# A nanobody on a RelE-family toxin: an interface notebook

## The covered surface and the starting nanobody

The nanobody covered a mixed patch of its target: greasy side chains on neighbouring strands, the end of the last helix, and loops carrying several acidic residues. The target was a toxin component of the RelE family from a toxin-antitoxin system in Bacteroidota, and the sequence shown may be one domain of it. Every structure and every outcome described here was computed by a model; none was measured at the bench.

Target sequence: MKEIRVVYKTPQFEAFYASLPVKVQTKFKYVIDVITTIYDVSTKFVKHLENTDLYEMRVSVGNNEYRTILFAVDKSNIIESTKIVLLNGFLKKSTKEYRKQIELAQSILKKLEQ

Starting nanobody sequence: QVQLQESGGGLVQAGGSLRLSCAASGNTDGILRTGWYRQAPGKERELVASIRQSGSTNYADSVKGRFTISRDNAKNTVYLQMNSLKPEDTAVYYCAARVLEPVPDNRGRFEPPRYWGQGTQVTVSS

Co-folded model of the target and the binder:
């Protein structure tokens, strides 16, 4: 196994992850493994959030769409990055809640950088 | 671990310009954001400007339009171009960065260490 990206997990992400059913945790582990080992990560798994330095990681289990907001540390794009931070996680329910979670992730990152 | 080395400080007349440099060595690809801070005599250290490796910037209101922060990723160096300097800009200027370091098992605590340079004096005479 050769990892090309190091993944850092915030306490906010860890708390969210710990709250998930094992079946969902297993899918998160799979998607994180894709991000750490595959150079050209599919937009199925990771998509850039326009006008930000952030990305969304996508995890689907049944009818539930989970998201984690992540930050590419050492490069401006995730494909070339070797270090990423998982900032938070949530179940996507509405556009309003989605925007609120992106703002929370930005706040988490700002606090880490200070 | 990261080491930060400032240079470019000095004495300049009001209205003049200076460019500060902050050269980073060590674990530089873990740098989250590099910032310039300043501390005038008898005052607390304050953030002046900061920049991510992506180039995203942030400025204190007191320096907007006069100061520009930039980076050269190939040299691992961050610059602060200071124009239209005022006597109120007189301070020791410090470079600092929060850096992601390997923490194999950090149970609920994720606080990247912060590293500081030694500081460089900027003096603006009237």
């Amino acid at each position: 196994m050769k990892e090309i990206r190091v993944v850092y997990k915030t306490p906010q992400f860890e708390a969210f992850y710990a709250s998930l059913p094992v079946k969902v945790q297993t899918k998160f582990k799979y998607v994180i493994d894709v991000i750490t080992t595959i150079y050209d990560v599919s937009t199925k798994f990771v998509k850039h959030l326009e006008n930000t330095d952030l990305y969304e990681m996508r995890v689907s289990v049944g009818n539930n769409e989970y998201r984690t907001i992540l930050f590419a540390v050492d490069k401006s794009n995730i494909i070339e990055s070797t270090k990423i931070v998982l900032l938070n996680g949530f179940l996507k329910k509405s556009t309003k809640e989605y925007r609120k979670q992106i703002e929370l992730a930005q706040s988490i990152l700002k606090k880490l950088e200070q | 671990q990261v080491q930060l080395q400032e240079s470019g400080g000095g004495l300049v007349q009001a209205g003049g310009s200076l460019r500060l440099s902050c050269a980073a060595s060590g674990n530089t690809d873990g740098i989250l954001r590099t910032g310039w801070y300043r501390q005038a005599p008898g005052k607390e250290r304050e953030l002046v400007a900061s920049i991510r490796q992506s180039g995203s910037t942030n400025y204190a209101d007191s320096v907007k339009g006069r100061f520009t922060i930039s980076r050269d990723n190939a040299k691992n160096t961050v610059y602060l171009q200071m124009n239209s300097l005022k006597p109120e800009d007189t301070a020791v200027y410090y470079c600092a960065a929060r850096v992601l370091e390997p923490v194999p098992d950090n149970r609920g605590r994720f606080e990247p260490p912060r590293y500081w340079g030694q500081g460089t004096q900027v003096t603006v005479s009237s």

Residues are numbered sequentially along each chain as shown, not by an antibody scheme. In the starting model, the binder's CDR1 residue L32 lay against the target's F71, V73 and L112. Three binder arginines worked around it: R33 (CDR1) paired with the target's E113, R52 (CDR2) with D53 and E113, and R98 (CDR3) reached the helix end at Q114. In CDR3, L100 and F110 covered Y8 and its neighbours.

Each round tested one or two substitutions on the parent sequence, meaning the best design so far. A variant replaced the parent only if it ranked higher.

## CDR1 and CDR2 over the acidic loops

The first round made D29→N/R52→I, in CDR1 and CDR2. The double variant was predicted to bind far worse than the parent sequence. D29 had formed a salt bridge with the target's K83 while sitting near D74, a like charge. R52 had bridged D53 and E113 and lain against F71 and L109. The model placed neither new side chain with confidence. Isoleucine cannot replace arginine's charge, which probably hurt, but the round does not separate the two changes.

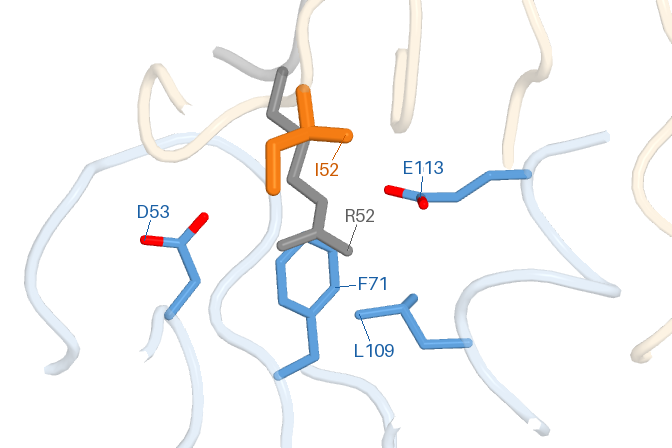
Close-up of R52→I laid onto the starting design's pose, with the old side chain in gray, the new one in orange, and target residues D53, F71, L109 and E113 in blue. Each close-up shows one of several predicted models, with close polar atoms joined by dashes; some don't hold up in repeat predictions, and the text doesn't count them.

D29→R/L32→S came next, both in CDR1, and it too ranked far lower than the parent. L32 had filled the greasy spot formed by the target's F71, V73 and L112, while D29 had paired with K83. Neither replacement settled into a trustworthy position. A small polar serine suits a greasy spot poorly, and an arginine near K83 brings like charges together; either could have contributed.

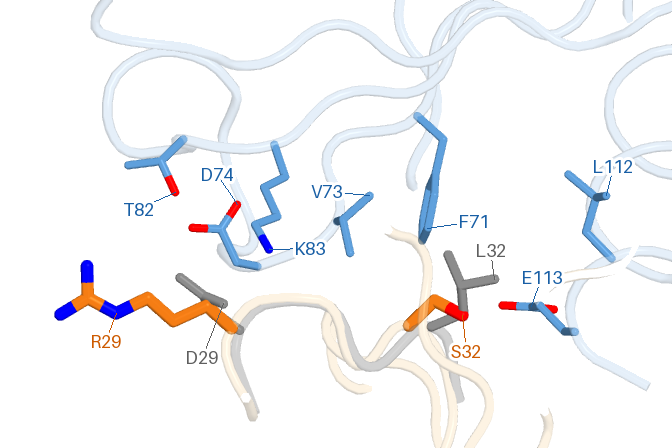
Close-up of D29→R/L32→S laid onto the starting design's pose, with target residues F71, V73, D74, T82, K83, L112 and E113.

## The far end of CDR3 and the CDR1 arginine

With R109→I/F110→Y, two neighbours late in CDR3, the score fell far below the parent's. F110 had covered Y8, T10, P11, V85 and L112 of the target; Y110 kept only P11. I109 took up contacts with Y8, K9, T10 and L112, where R109 had held nothing steadily. The whole pose shifted, and D29 lost its packing on K83, as did S54 on S76. The new isoleucine may have displaced its aromatic neighbour, though the pair was never split.

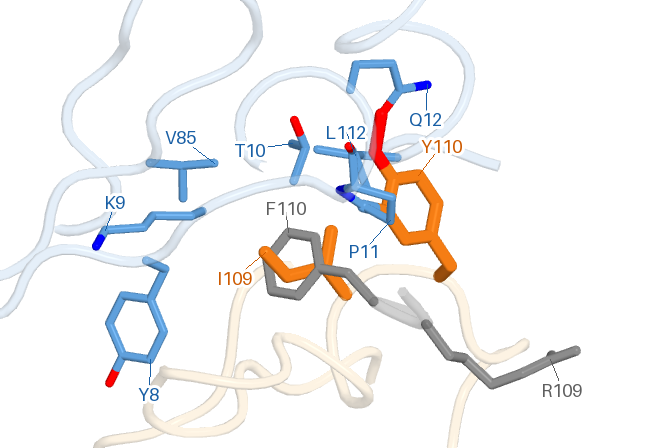
Close-up of R109→I/F110→Y, with target residues Y8, K9, T10, P11, Q12, V85 and L112.

R33→G changed a single CDR1 position, and the variant was predicted to bind far worse. R33 had made a salt bridge with the target's E113 and lain against it; G33 scarcely met that residue. Packing by D29 on K83, Q53 on D74 and S54 on S76 went as well. Glycine has no side chain to answer the acid, which is the likely root of the loss.

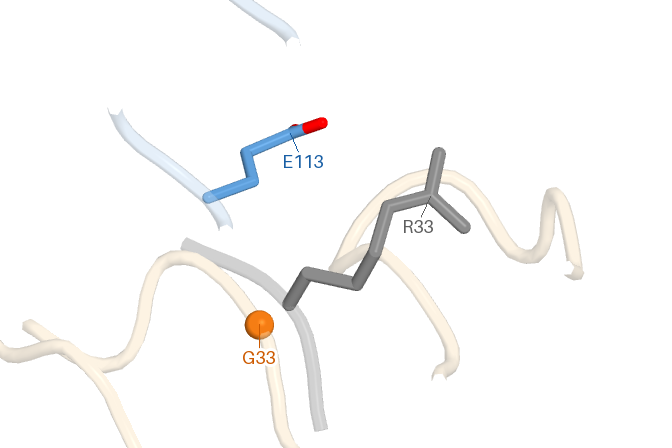
Close-up of R33→G, with target residue E113.

## CDR3 between the helix end and the strands

R98→H, early in CDR3, ranked far below the parent sequence. The arginine had rested on the target's E113 and Q114, with its side chain hydrogen-bonded to the backbone of Q114. The model found no reliable place for H98. Histidine is shorter and mostly uncharged at neutral pH, so it was probably a weak partner for this acidic helix end.

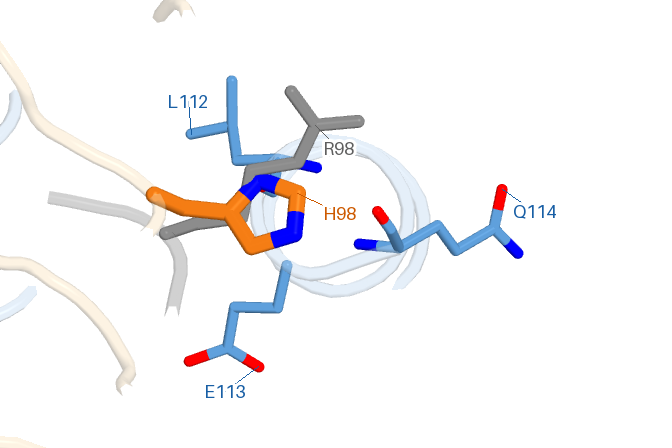
Close-up of R98→H, with target residues L112, E113 and Q114.

Two positions along, L100→Y also scored far below the parent. L100 had nestled against Y8 and V73 on the target's strands. Tyrosine is larger and carries a polar hydroxyl, and its position could not be modelled with confidence. The extra bulk may not have fitted.

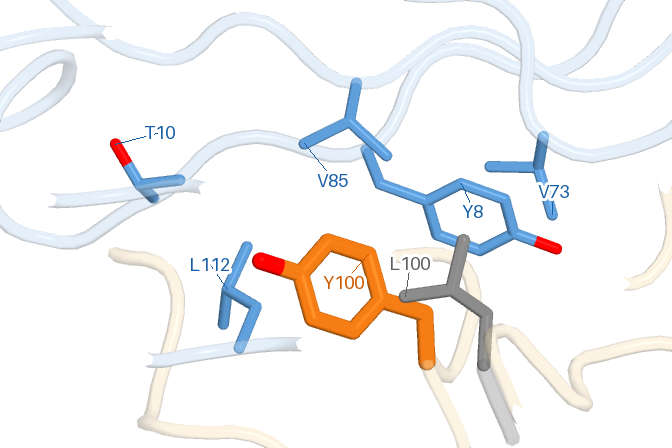
Close-up of L100→Y, with target residues Y8, T10, V73, V85 and L112.

L32→I returned to CDR1 with a greasy residue of the same size, and the prediction was again far worse binding. I32 left F71, V73 and L112 and touched E113 instead; S56 also lost its hydrogen bond to the target's D53. Since isoleucine is as greasy as leucine, the side chain's shape, and not just its greasiness, seems to matter here.

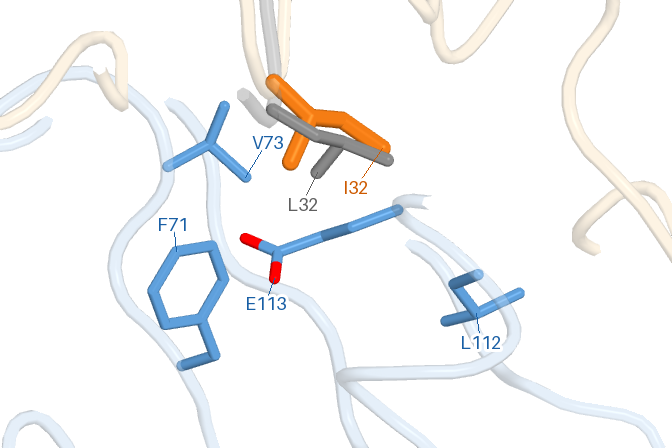
Close-up of L32→I, with target residues F71, V73, L112 and E113.

G108→Y put a large side chain in CDR3 where glycine had only grazed the target's P11. This variant ranked lower than the parent, though the drop was smaller than those before it. Y108 gained packing on Y8 and K9 and a side-chain hydrogen bond to the backbone of K9, while L100 lost its contact with V73. New contacts did not make a better score, perhaps because the bulky ring disturbed its greasy neighbour.

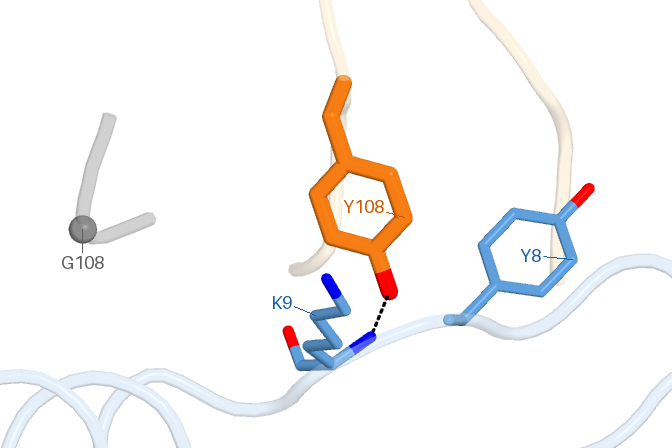
Close-up of G108→Y with the old binder laid onto the new pose, showing target residues Y8 and K9.

## Around D74 and K83

D29→S/Q53→R altered CDR1 and CDR2 together and was predicted to bind far worse. Q53 had packed on the target's D74; R53 moved to F71, A72 and V73 and hydrogen-bonded to the backbone of A72. S29 only grazed V73, D74 and K83. Meanwhile R33 lost its salt bridge with E113, and R52 lost both its bridge to D53 and its packing on F71. R53 may have crowded R52 out of F71, but this pair alone could not say which change did the harm.

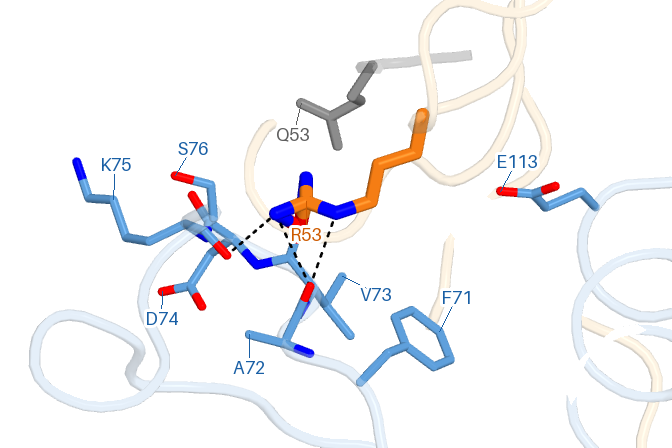
Close-up of Q53→R with the old binder laid onto the new pose, showing target residues F71, A72, V73, D74, K75, S76 and E113.

D29→S was then tried alone. It was predicted to bind better than the parent sequence, so S29 was carried forward. The salt bridge with K83 was gone, yet serine still packed on D74 and K83, and the backbone of P102 gained a hydrogen bond to Y8. Removing a negative charge from beside D74 is a plausible reason. The result also suggests that the previous round's loss came from R53, or from its combination with S29.

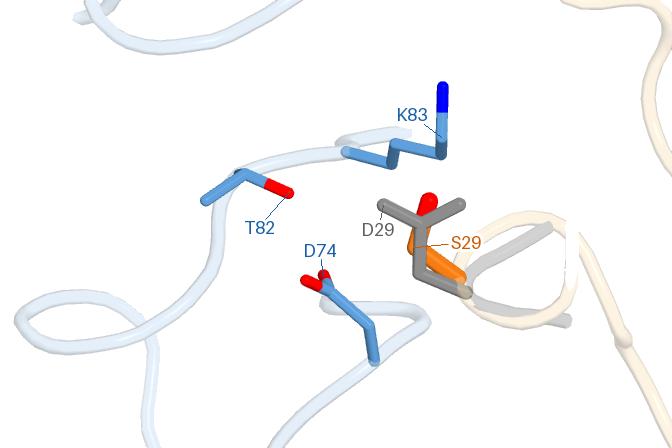
Close-up of D29→S, with target residues D74, T82 and K83.

On this new parent, R52→G in CDR2 scored far lower. The arginine's salt bridges with the target's D53 and E113 vanished, along with its packing on F71 and L109, and G52 touched nothing steadily. S29 lost its packing on D74 and K83, and S54 its hydrogen bond to D53. Without a side chain, position 52 probably left two acids unanswered.

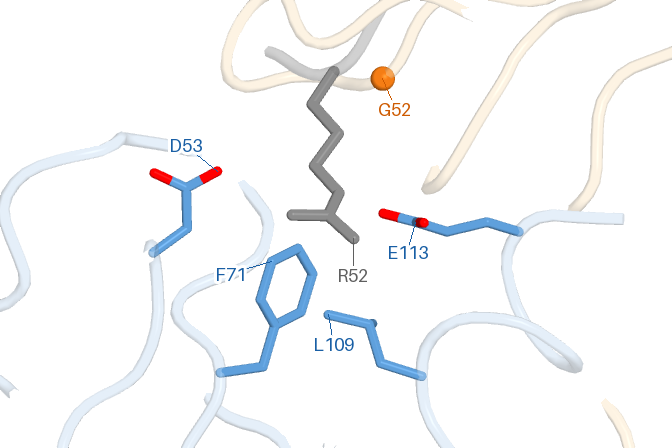
Close-up of R52→G, with target residues D53, F71, L109 and E113.

## CDR3 along Y8 and at the helix end

P104→F exchanged a compact CDR3 residue for a large aromatic one, and the variant ranked below the parent. P104 had packed on the target's V6 and Y8; F104 held no steady contact. Y8 also lost the backbone hydrogen bonds from E101 and P102 and the packing of F110. The larger ring probably did not fit where proline had.

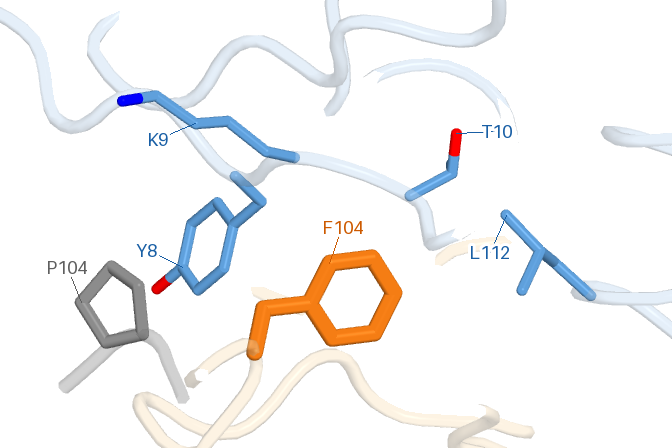
Close-up of P104→F with the old binder laid onto the new pose, showing target residues Y8, K9, T10 and L112.

R98→K kept the positive charge at the helix end, and the prediction was worse binding, though by less than with histidine. K98 still packed on E113 and Q114, and its side chain hydrogen-bonded to the backbones of L112 and Q114. S29 even gained a hydrogen bond to K83. Only the backbone bond from P102 to Y8 disappeared, so the contacts explain little of the drop.

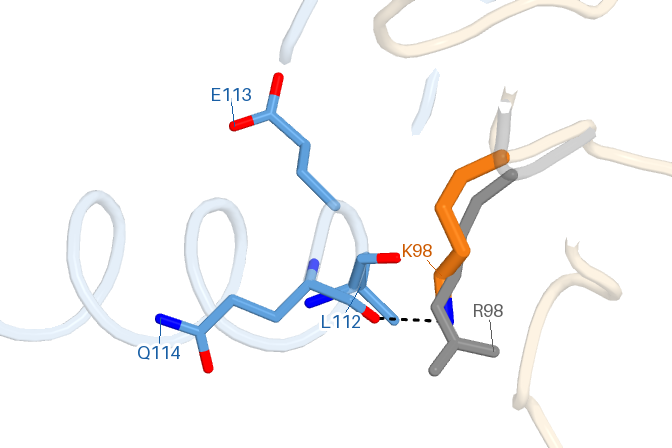
Close-up of R98→K, with target residues L112, E113 and Q114.

## The arginines facing D53 and E113

R52→Q offered a polar but uncharged side chain in CDR2. It ranked far below the parent sequence. Where R52 had bridged D53 and E113 and covered F71 and L109, Q52 had no position the model could support. Glutamine cannot form a salt bridge, which is the simplest reading.

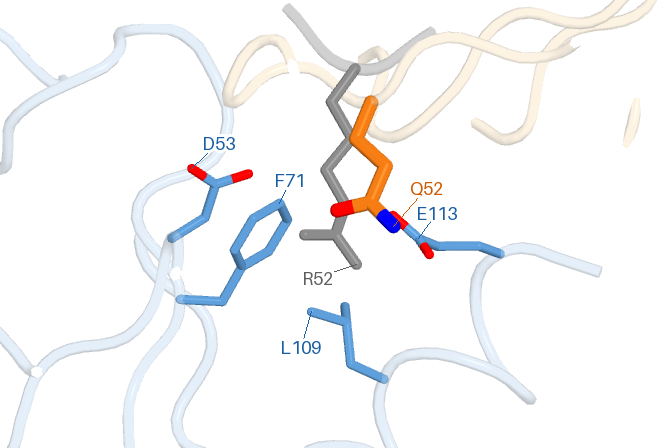
Close-up of R52→Q laid onto the parent design's pose, with target residues D53, F71, L109 and E113.

R33→H/R98→N replaced two arginines at once, and predicted binding was far worse. R33 had bridged E113, and R98 had held Q114 through its backbone; neither new side chain was placed confidently. Losing positive charge near E113 at both positions likely hurt, in shares that cannot be divided.

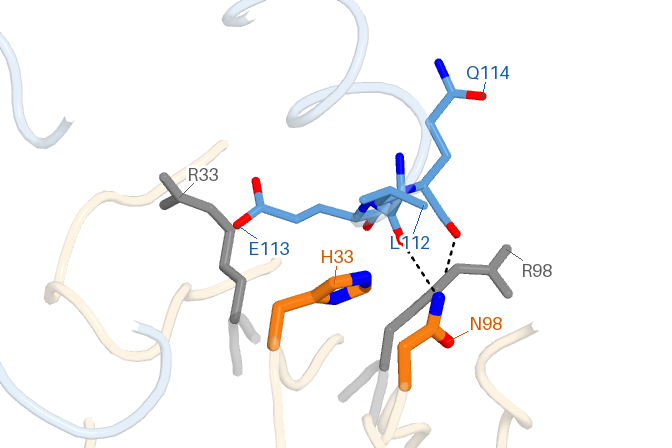
Close-up of R33→H/R98→N, with target residues L112, E113 and Q114.

I31→L/R33→H kept R98 but changed two CDR1 positions, and this variant also scored far below the parent. H33 packed on L112 and E113 without the salt bridge, and L31 lost even the slight touch I31 had made on V73. The pose moved: R98 gained a hydrogen bond to the backbone of L112, while S29 left D74 and K83 and R52 left F71. The missing charge at position 33 is a likely contributor.

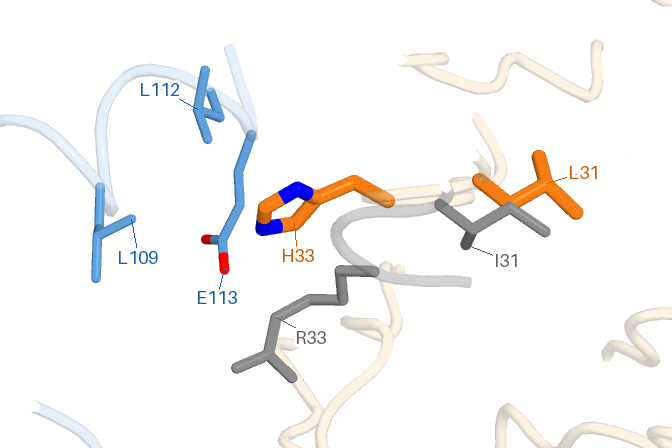
Close-up of I31→L/R33→H, with target residues L109, L112 and E113.

## CDR2 position 53 and the greasy end of CDR3

Q53→H/F110→L joined a CDR2 change to one in CDR3. The pair ranked higher than the parent and became the new one. H53 packed on the target's D74 just as Q53 had. L110 kept Y8, T10 and L112 but gave up P11 and V85, and S29 gained a hydrogen bond to K83. The smaller leucine may have fitted more easily, but the credit belongs to the pair.

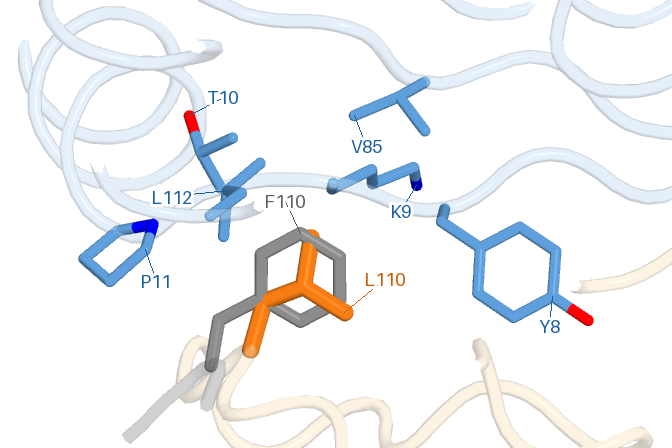
Close-up of F110→L, with target residues Y8, K9, T10, P11, V85 and L112.

R107→P/L110→F restored the phenylalanine beside a new proline, and the score dropped below the parent's. F110 reached Y8, K9, T10, V85 and L112, more than L110 had, and L100 gained V85. Against that, E101 and P102 lost their backbone hydrogen bonds to Y8, and P104 its packing on V6. Position 107 touched nothing steadily before or after. The bulkier ring may have disturbed the loop, but so may the rigid proline.

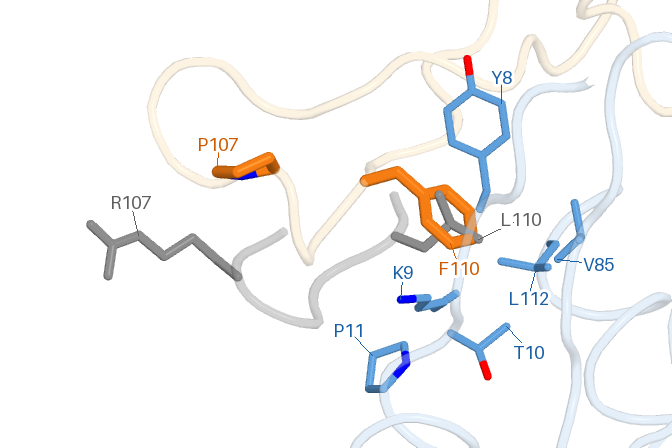
Close-up of R107→P/L110→F, with target residues Y8, K9, T10, P11, V85 and L112.

L100→I/L110→F paired the same phenylalanine with a different partner, and it was likewise predicted to bind worse. I100 kept Y8 and V73 and added V85; F110 met T10, P11 and L112 but no longer Y8. P102's backbone bond to Y8, P104's packing on V6 and S54's on S76 were lost. Both changes altered side-chain shape in a close-packed area, so either could be responsible.

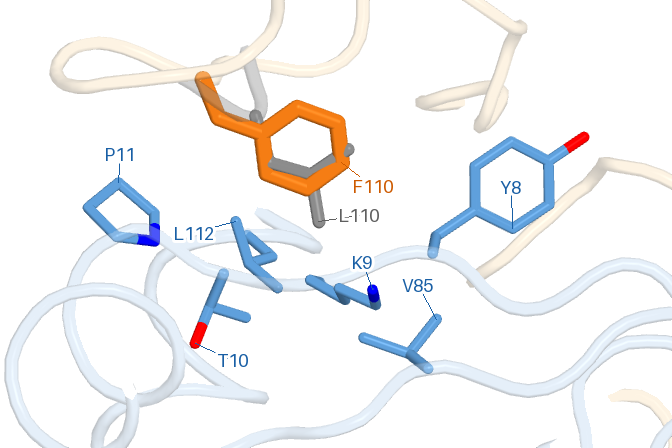
Close-up of L110→F, with target residues Y8, K9, T10, P11, V85 and L112.

## The best design

The best design was therefore the parent carrying S29, H53 and L110. It was predicted to bind far better than the starting nanobody, with a confidently modelled interface.

Final nanobody sequence: QVQLQESGGGLVQAGGSLRLSCAASGNTSGILRTGWYRQAPGKERELVASIRHSGSTNYADSVKGRFTISRDNAKNTVYLQMNSLKPEDTAVYYCAARVLEPVPDNRGRLEPPRYWGQGTQVTVSS

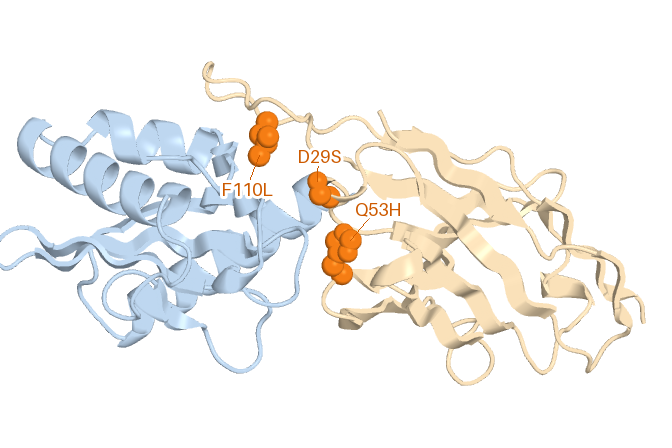
The whole final complex, with the target in pale blue, the binder in pale orange, and the side chains that differ from the start as orange spheres.

## What this target wants from a binder

The predictions favor arginine at binder positions 33, 52 and 98, facing the acidic D53 and E113 and the helix end at Q114. At 52, glycine and glutamine each failed alone by a wide margin. At 33, glycine did too, and histidine fared no better in two pairs. At 98, lysine cost less than histidine, so charge appears to help without being the whole story.

Between these arginines, the model prefers leucine at 32, against F71, V73 and L112; even isoleucine ranked far lower. Leucine also looks best at 100, where tyrosine alone was poor and isoleucine was tested only in a pair. Proline at 104 and glycine at 108 are better left small, since large aromatics there lowered the ranking, even when they brought new contacts.

Near D74 and K83, a small neutral serine at 29 is favored over aspartate, the one gain isolated by a single substitution. Histidine at 53 and leucine at 110 did well together, but their separate worth is unknown. Arginine at 53 and phenylalanine at 110 look unpromising, with the caution that each was judged alongside another change. The broader lesson is to match the acids with arginine, keep the greasy centre closely fitted, and not to take a longer contact list as proof of a better binder.